The target is a reductase C-terminal domain-containing protein from Actinomycetes.

Target sequence: MPNPVPGSPAAERIRLESVNNAIEHAKVAAYSLMGRSEEYAGIPWFWSNQGDIKLQIAGLSTGYDQTVVRHDTERGKFSVLYYRDGQIIAADCANSPLDFMAVKQALSKGKNIDADAAADVSTMLKTLIA

Starting nanobody binder, numbered sequentially along the chain: QVQLQESGGGLVQAGGSLRLSCAASGYTSNINVMGWYRQAPGKEREFVAAIDYDGDTDYADSVKGRFTISRDNAKNTVYLQMNSLKPEDTAVYYCAAHDFRLPDYGYWGQGTQVTVSS

Predicted structure:
Amino acid sequence: MPNPVPGSPAAERIRLESVNNAIEHAKVAAYSLMGRSEEYAGIPWFWSNQGDIKLQIAGLSTGYDQTVVRHDTERGKFSVLYYRDGQIIAADCANSPLDFMAVKQALSKGKNIDADAAADVSTMLKTLIA
Amino acid sequence: QVQLQESGGGLVQAGGSLRLSCAASGYTSNINVMGWYRQAPGKEREFVAAIDYDGDTDYADSVKGRFTISRDNAKNTVYLQMNSLKPEDTAVYYCAAHDFRLPDYGYWGQGTQVTVSS
Repeated sequence: MPNPVPGSPAAERIRLESVNNAIEHAKVAAYSLMGRSEEYAGIPWFWSNQGDIKLQIAGLSTGYDQTVVRHDTERGKFSVLYYRDGQIIAADCANSPLDFMAVKQALSKGKNIDADAAADVSTMLKTLIA
Repeated sequence: QVQLQESGGGLVQAGGSLRLSCAASGYTSNINVMGWYRQAPGKEREFVAAIDYDGDTDYADSVKGRFTISRDNAKNTVYLQMNSLKPEDTAVYYCAAHDFRLPDYGYWGQGTQVTVSS
């Protein structure tokens, strides 16, 4: 395959696939090794740099029954929010530190972020903590 | 490590404007979010606004449309432009910074007083 032109739709799809691969790799490392996982206020979290991707993970997604994807292709930002019975339990945040900080806060305070409202990428997650 | 210095607080009449500044110094290369919190007497510290390294912003509902956060990367400085001030905005305003490798804000300024008189 020829190299896609920077900024083209093909280049953005390859970039998104890189983010998904980085997230899956980080999850395997965090669950298997625990070496760089740290708890803050009883909530597990993890960070990693993988090329251009700054990944931050809050909570453990084990047992989720629903996800919400937040993707801002123009900024290269990508978050996956994990839910169980309507309650947020974890998030994988790539280049999305505001999403990470909001979810970590909700988890540490035992609060929630409504899944339907969070699906709107233009909505700031911190405003949804309830 | 990282030091944060706020400035620009003061006394202003309701309806007025102030611009707060927060200059970061030290080892700032991993700072990924800077923001403002405030604390009024007898109340908990509350979120006001934040800006990340890509320029994405977040605001508390109570200040949306009146306050604007911005940044000058060359000066490692963030600003809070506060317009249409109300007596309820009276508080000590704290700058905060988040290092990518930490789970939360790791650095806080000393605070600057904002007083809005009727």

All structures and changes in binding described here are computed rather than measured.

In the first trial, incorporating Leu102→Thr in the binder's CDR3 is predicted to leave affinity about the same. Either side chain only grazes target Trp45 and Phe100, and threonine also brushes target Gln56. Binder Arg101 gains a backbone hydrogen bond to target Trp47 without evident benefit, and Leu102 stays.

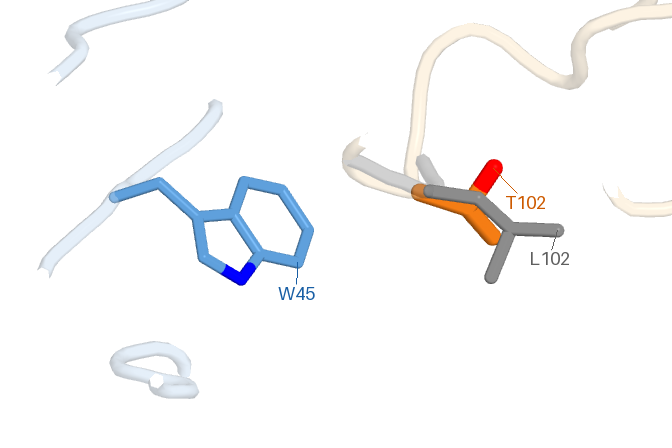
Leu102→Thr beside target Trp45, with the old side chain in gray, the new one in orange and the target in blue. Throughout, dashed lines are the polar contacts of just the one model drawn; some don't hold up in repeat predictions, and the text doesn't count them.

For Asp56→Gln in CDR2, the prediction is a gain in affinity. Aspartate forms salt bridges with target Arg75 and Lys77 but lies near the negative charge of target Asp72. Glutamine gives up the bridges and rests against target Lys77, Leu98 and Met124, while binder His98 loses contact with target Phe100. A longer, neutral side chain plausibly relieves repulsion and reaches the hydrophobic surface. This variant becomes the working design.

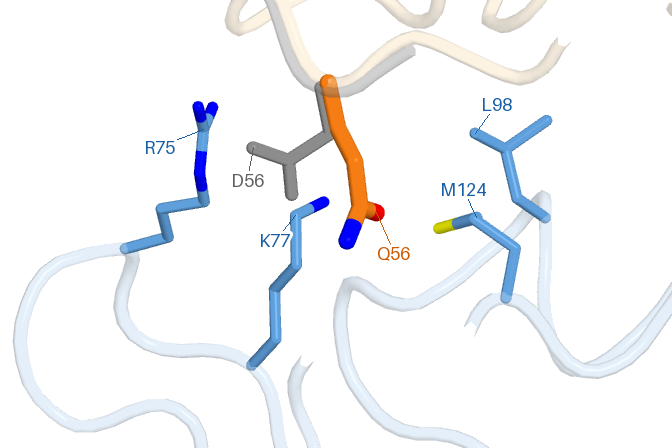
Asp56→Gln with target Arg75, Lys77, Leu98 and Met124.

Binding is next modelled for Gly106→Pro in CDR3, and the result is a gain over the working design. Neither residue holds a steady contact with the target. Nearby, binder Pro103 gains contact with target Phe100, while binder Phe100 and Tyr105 lose target Leu55 and Met101, respectively. Proline restricts the backbone, so it may act by shaping the loop. The substitution is carried forward.

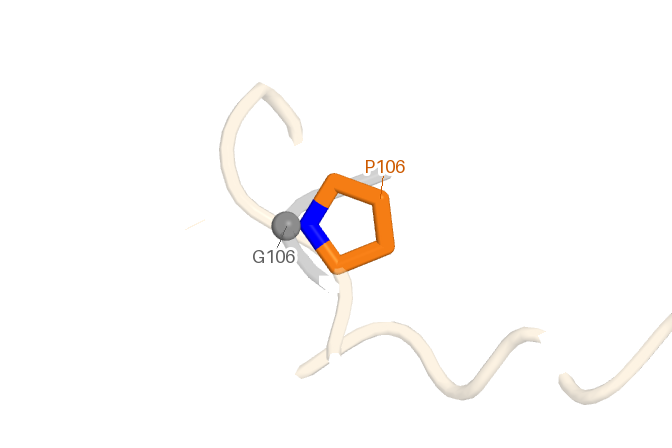
Gly106→Pro, with no target residue near enough to draw.

Introducing Gly55→Lys in CDR2 is expected to make no real difference to affinity. Like glycine, lysine only skims target Arg75, which suggests that the added side chain finds no useful partner. Gly55 is retained.

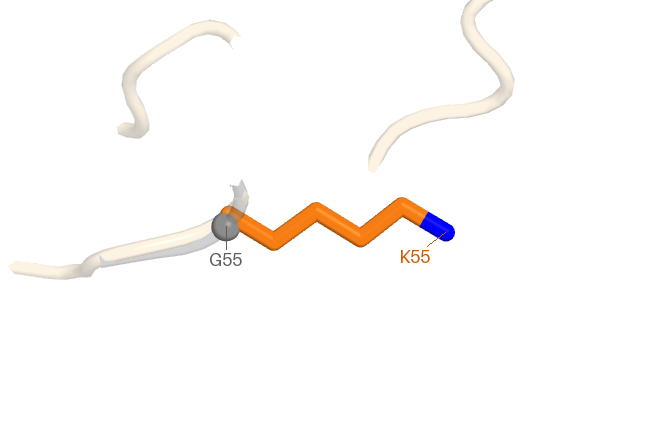
Gly55→Lys, with no target residue close enough to show.

The computed outcome of Phe100→Trp in CDR3 is a gain in affinity. Phenylalanine lies against target Trp47, Lys54 and Gln56, with a backbone hydrogen bond to the last. Tryptophan preserves all of this and also reaches target Ser48 and Asn49, so its larger ring probably covers these strands more fully. Trp100 joins the working design.

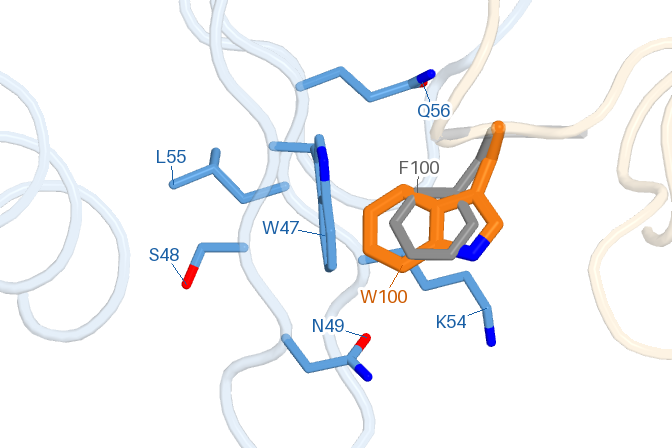
Phe100→Trp with target Trp47, Ser48, Asn49, Lys54, Leu55 and Gln56.

When binding is examined for Asp58→Tyr in CDR2, the predicted result is a large loss. Tyrosine keeps the aspartate's contacts with target Met124 and Lys126 and adds target Thr127. These contacts do not explain the loss, although the ring may be too bulky for the site. The substitution is dropped.

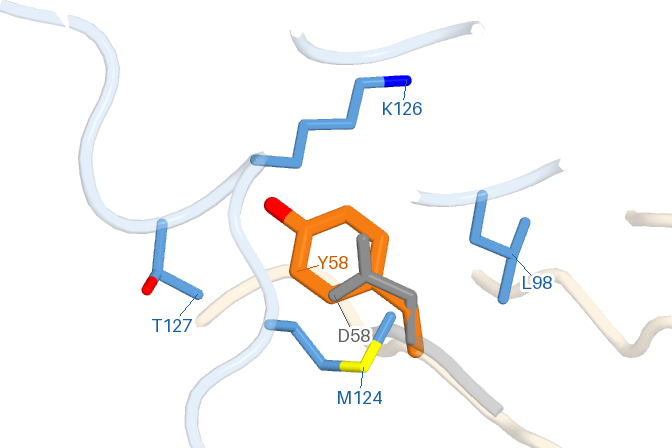
Asp58→Tyr with target Leu98, Met124, Lys126 and Thr127.

Incorporating Val33→Pro in CDR1 together with Arg101→Trp in CDR3 is predicted to reduce affinity sharply. Proline meets target Pro97, Leu98 and Met101 as valine does, but tryptophan loses the arginine's contact with target Trp47 and finds no stable replacement. Binder Asn32 and Asp52 also lose target Pro97, and binder Asp58 loses target Met124. Either substitution could be responsible, and neither is kept.

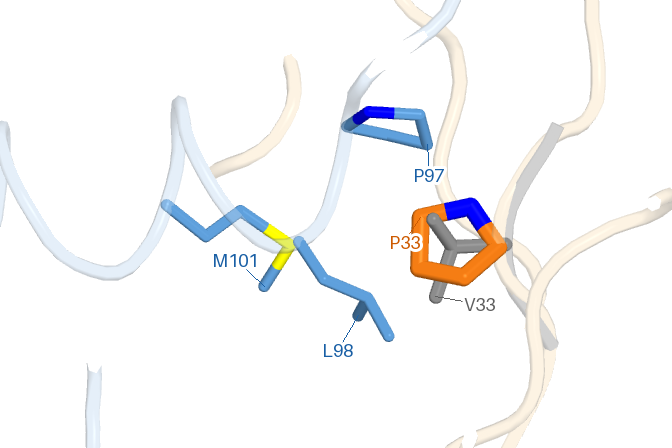
Val33→Pro with target Pro97, Leu98 and Met101, the earlier binder superposed on the new pose.

For Asp54→Ile in CDR2, the prediction is a loss in affinity. Isoleucine still touches target Lys77 but cannot replace the aspartate's salt bridge to it, and binder Asp58 loses target Lys126. New contacts nearby, including a hydrogen bond from binder Gln56 to target Lys77, apparently fail to compensate. Asp54 stays.

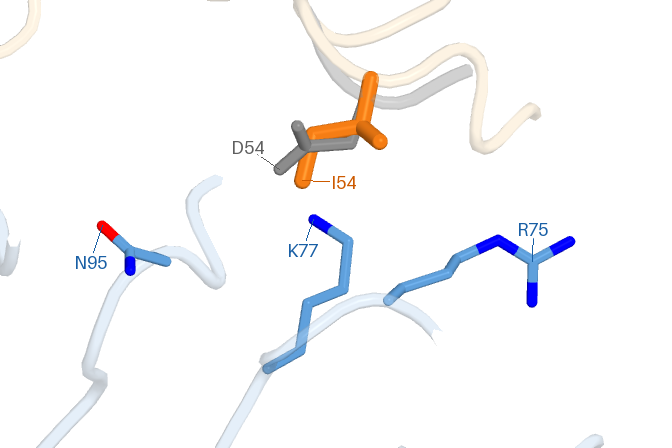
Asp54→Ile with target Arg75, Lys77 and Asn95.

Binding is modelled for Asp104→Gln in CDR3, and the result is a loss relative to the working design. The aspartate's salt bridge with target Lys104 gives way to packing against target Trp45, and binder Gln56 loses a contact with target Arg75. The charge pair seems more valuable than the new packing, and Asp104 is retained.

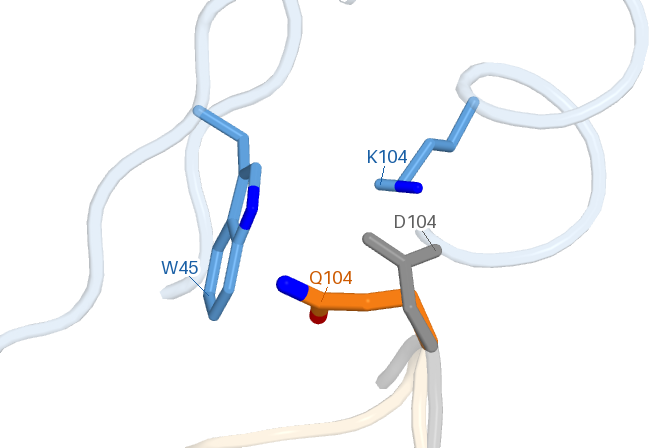
Asp104→Gln with target Trp45 and Lys104.

Combining Asn32→Glu in CDR1 with Asp104→Asn in CDR3 is expected to lower affinity. Binder position 32 trades contact with target Pro97 for a salt bridge with target Lys54, while the bridge to target Lys104 becomes a hydrogen bond. The effects cannot be separated, though the result again fits a preference for negative charge at binder position 104. Both substitutions are discarded.

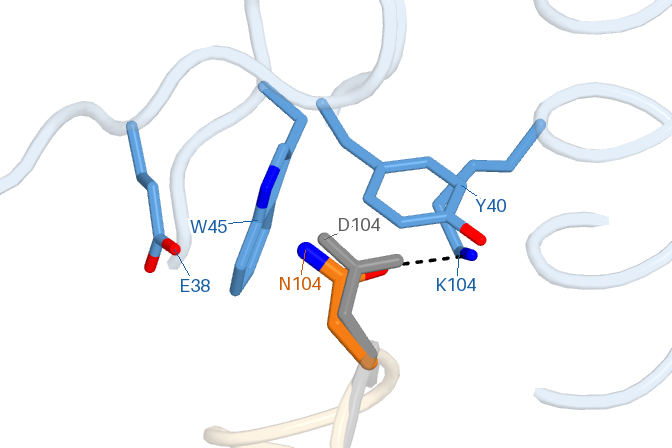
Asp104→Asn with target Glu38, Tyr40, Trp45 and Lys104.

The computed outcome of Trp100→Lys in CDR3 is a large loss in affinity. Of the tryptophan's partners on the target, lysine retains only Trp47, giving up Ser48, Asn49, Lys54 and Gln56 along with the backbone hydrogen bond. Binder Tyr53 picks up target Lys54 and Pro97, but a slender, charged side chain appears to be a poor replacement for the broad ring. Trp100 remains.

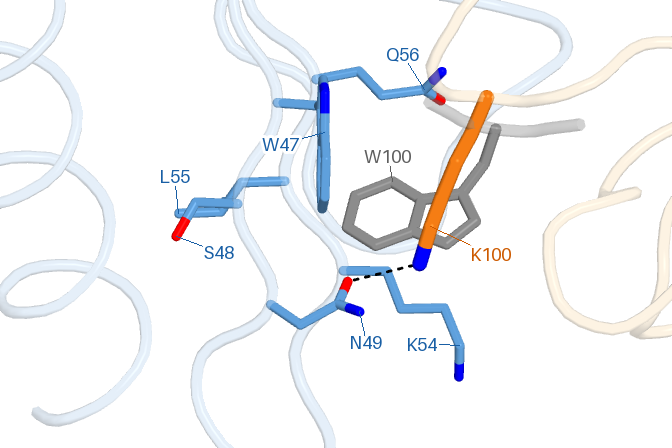
Trp100→Lys with target Trp47, Ser48, Asn49, Lys54, Leu55 and Gln56.

When binding is examined for Asp52→Lys in CDR2, the predicted result falls far below the working design. Aspartate forms a salt bridge with target Lys77 and touches target Pro97, whereas the variant cannot be placed reliably on the target. Repulsion between the two lysines is a reasonable inference, but there are no dependable contacts to support it. Asp52 is kept.

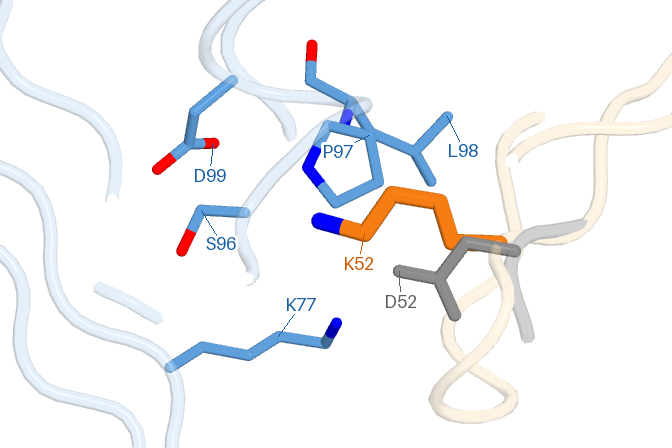
Asp52→Lys superposed on the earlier design's pose, with target Lys77, Ser96, Pro97, Leu98 and Asp99.

Incorporating Asn32→Tyr in CDR1 is predicted to reduce affinity. Asparagine rests on target Pro97, whereas tyrosine lies against target Lys54, and binder Asp52 gains target Leu98. Glutamate at binder position 32 makes the same change of partner, so the contact with Pro97 may be the more useful one. Asn32 stays.

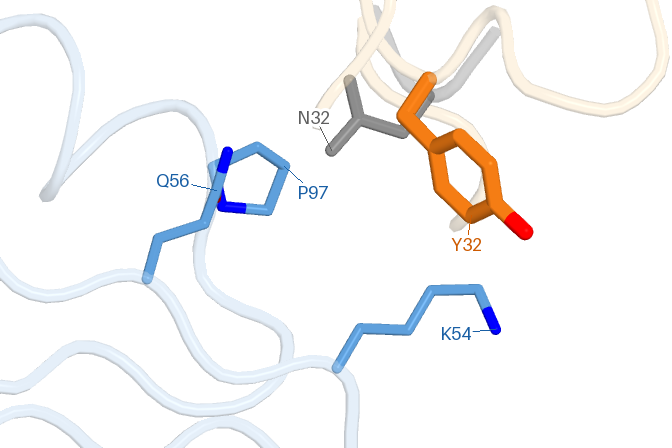
Asn32→Tyr with target Lys54, Gln56 and Pro97.

For Asp54→Gly in CDR2, the prediction is weaker binding. Glycine gives up both the packing and the salt bridge with target Lys77 and only grazes target Arg75, with which binder Gln56 also loses contact. Since bulky isoleucine and minimal glycine both fall short, the missing charge is the likely common cause. The working design is unchanged.

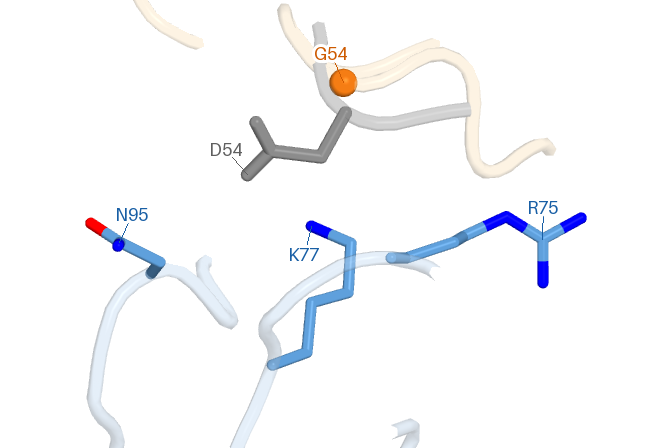
Asp54→Gly with target Arg75, Lys77 and Asn95.

Binding is modelled for Asp58→Val in CDR2 together with His98→Phe in CDR3, and the result is a gain over the working design. Both keep their predecessors' partners: valine meets target Met124 and Lys126, and phenylalanine meets target Met101. Binder Asp52 gains contact with target Leu98. Nonpolar side chains may suit the two methionines better, though neither substitution can be credited alone. Both are carried forward.

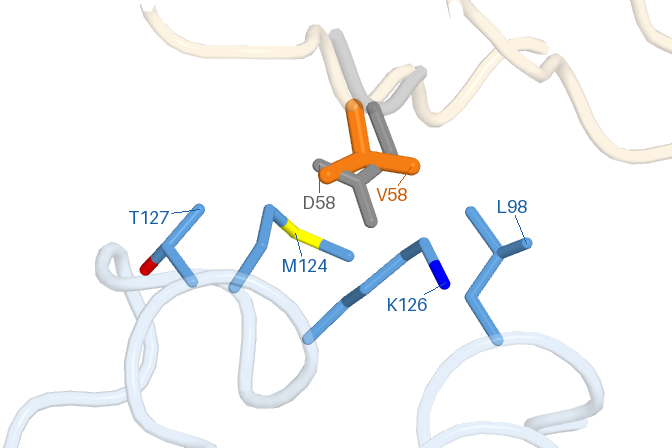
Asp58→Val with target Leu98, Met124, Lys126 and Thr127.

Introducing Val33→Arg in CDR1 with Gln56→Glu in CDR2 is expected to reduce affinity greatly. In the working design, valine sits on target Pro97, Leu98 and Met101, and glutamine on target Arg75, Lys77, Leu98 and Met124. No reliable bound arrangement emerges for the variant. Arginine may be too large and polar for the hydrophobic patch, and glutamate may restore repulsion from target Asp72, but the two cannot be judged separately. Neither is adopted.

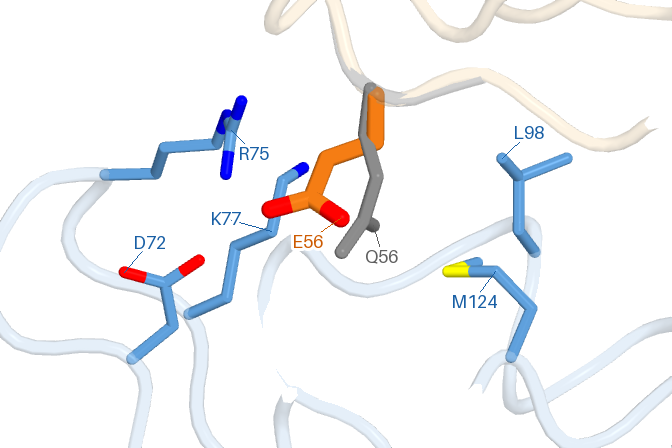
Gln56→Glu superposed on the earlier design's pose, with target Asp72, Arg75, Lys77, Leu98 and Met124.

The best design overall carries Asp56→Gln, Asp58→Val, His98→Phe, Phe100→Trp and Gly106→Pro. It is predicted to bind far better than the starting nanobody, and its interface is modelled with confidence.

Final sequence: QVQLQESGGGLVQAGGSLRLSCAASGYTSNINVMGWYRQAPGKEREFVAAIDYDGQTVYADSVKGRFTISRDNAKNTVYLQMNSLKPEDTAVYYCAAFDWRLPDYPYWGQGTQVTVSS

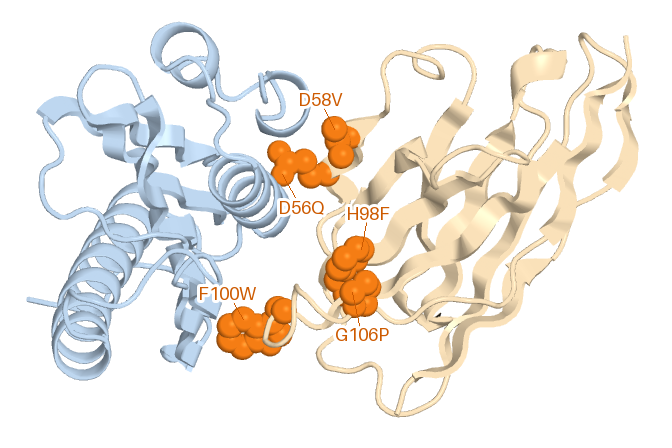
The whole final complex, with the target in pale blue, the binder in pale orange and the side chains that differ from the start as orange spheres.

Against this target, the predictions favor a large aromatic residue at binder position 100, where tryptophan spans the strands around target Trp47 and Gln56. They favor acidic residues at binder positions 52 and 54, facing target Lys77, and at binder position 104, facing target Lys104. Binder position 56 does better with neutral glutamine, which reaches target Leu98 and Met124. The target's hydrophobic Pro97, Leu98, Met101 and Met124 are met by binder Val33, Val58 and Phe98, the last two supported only as a pair. Binder Asn32 is preferred beside target Pro97, and Pro106 appears to help CDR3 indirectly.

The predictions disfavor lysine at binder positions 52 and 100, tyrosine at 32 and 58, and removal of the charge at 54 or 104. Proline or arginine at binder position 33, tryptophan at 101 and glutamate at 56 also warrant caution, although each is tested only alongside another substitution.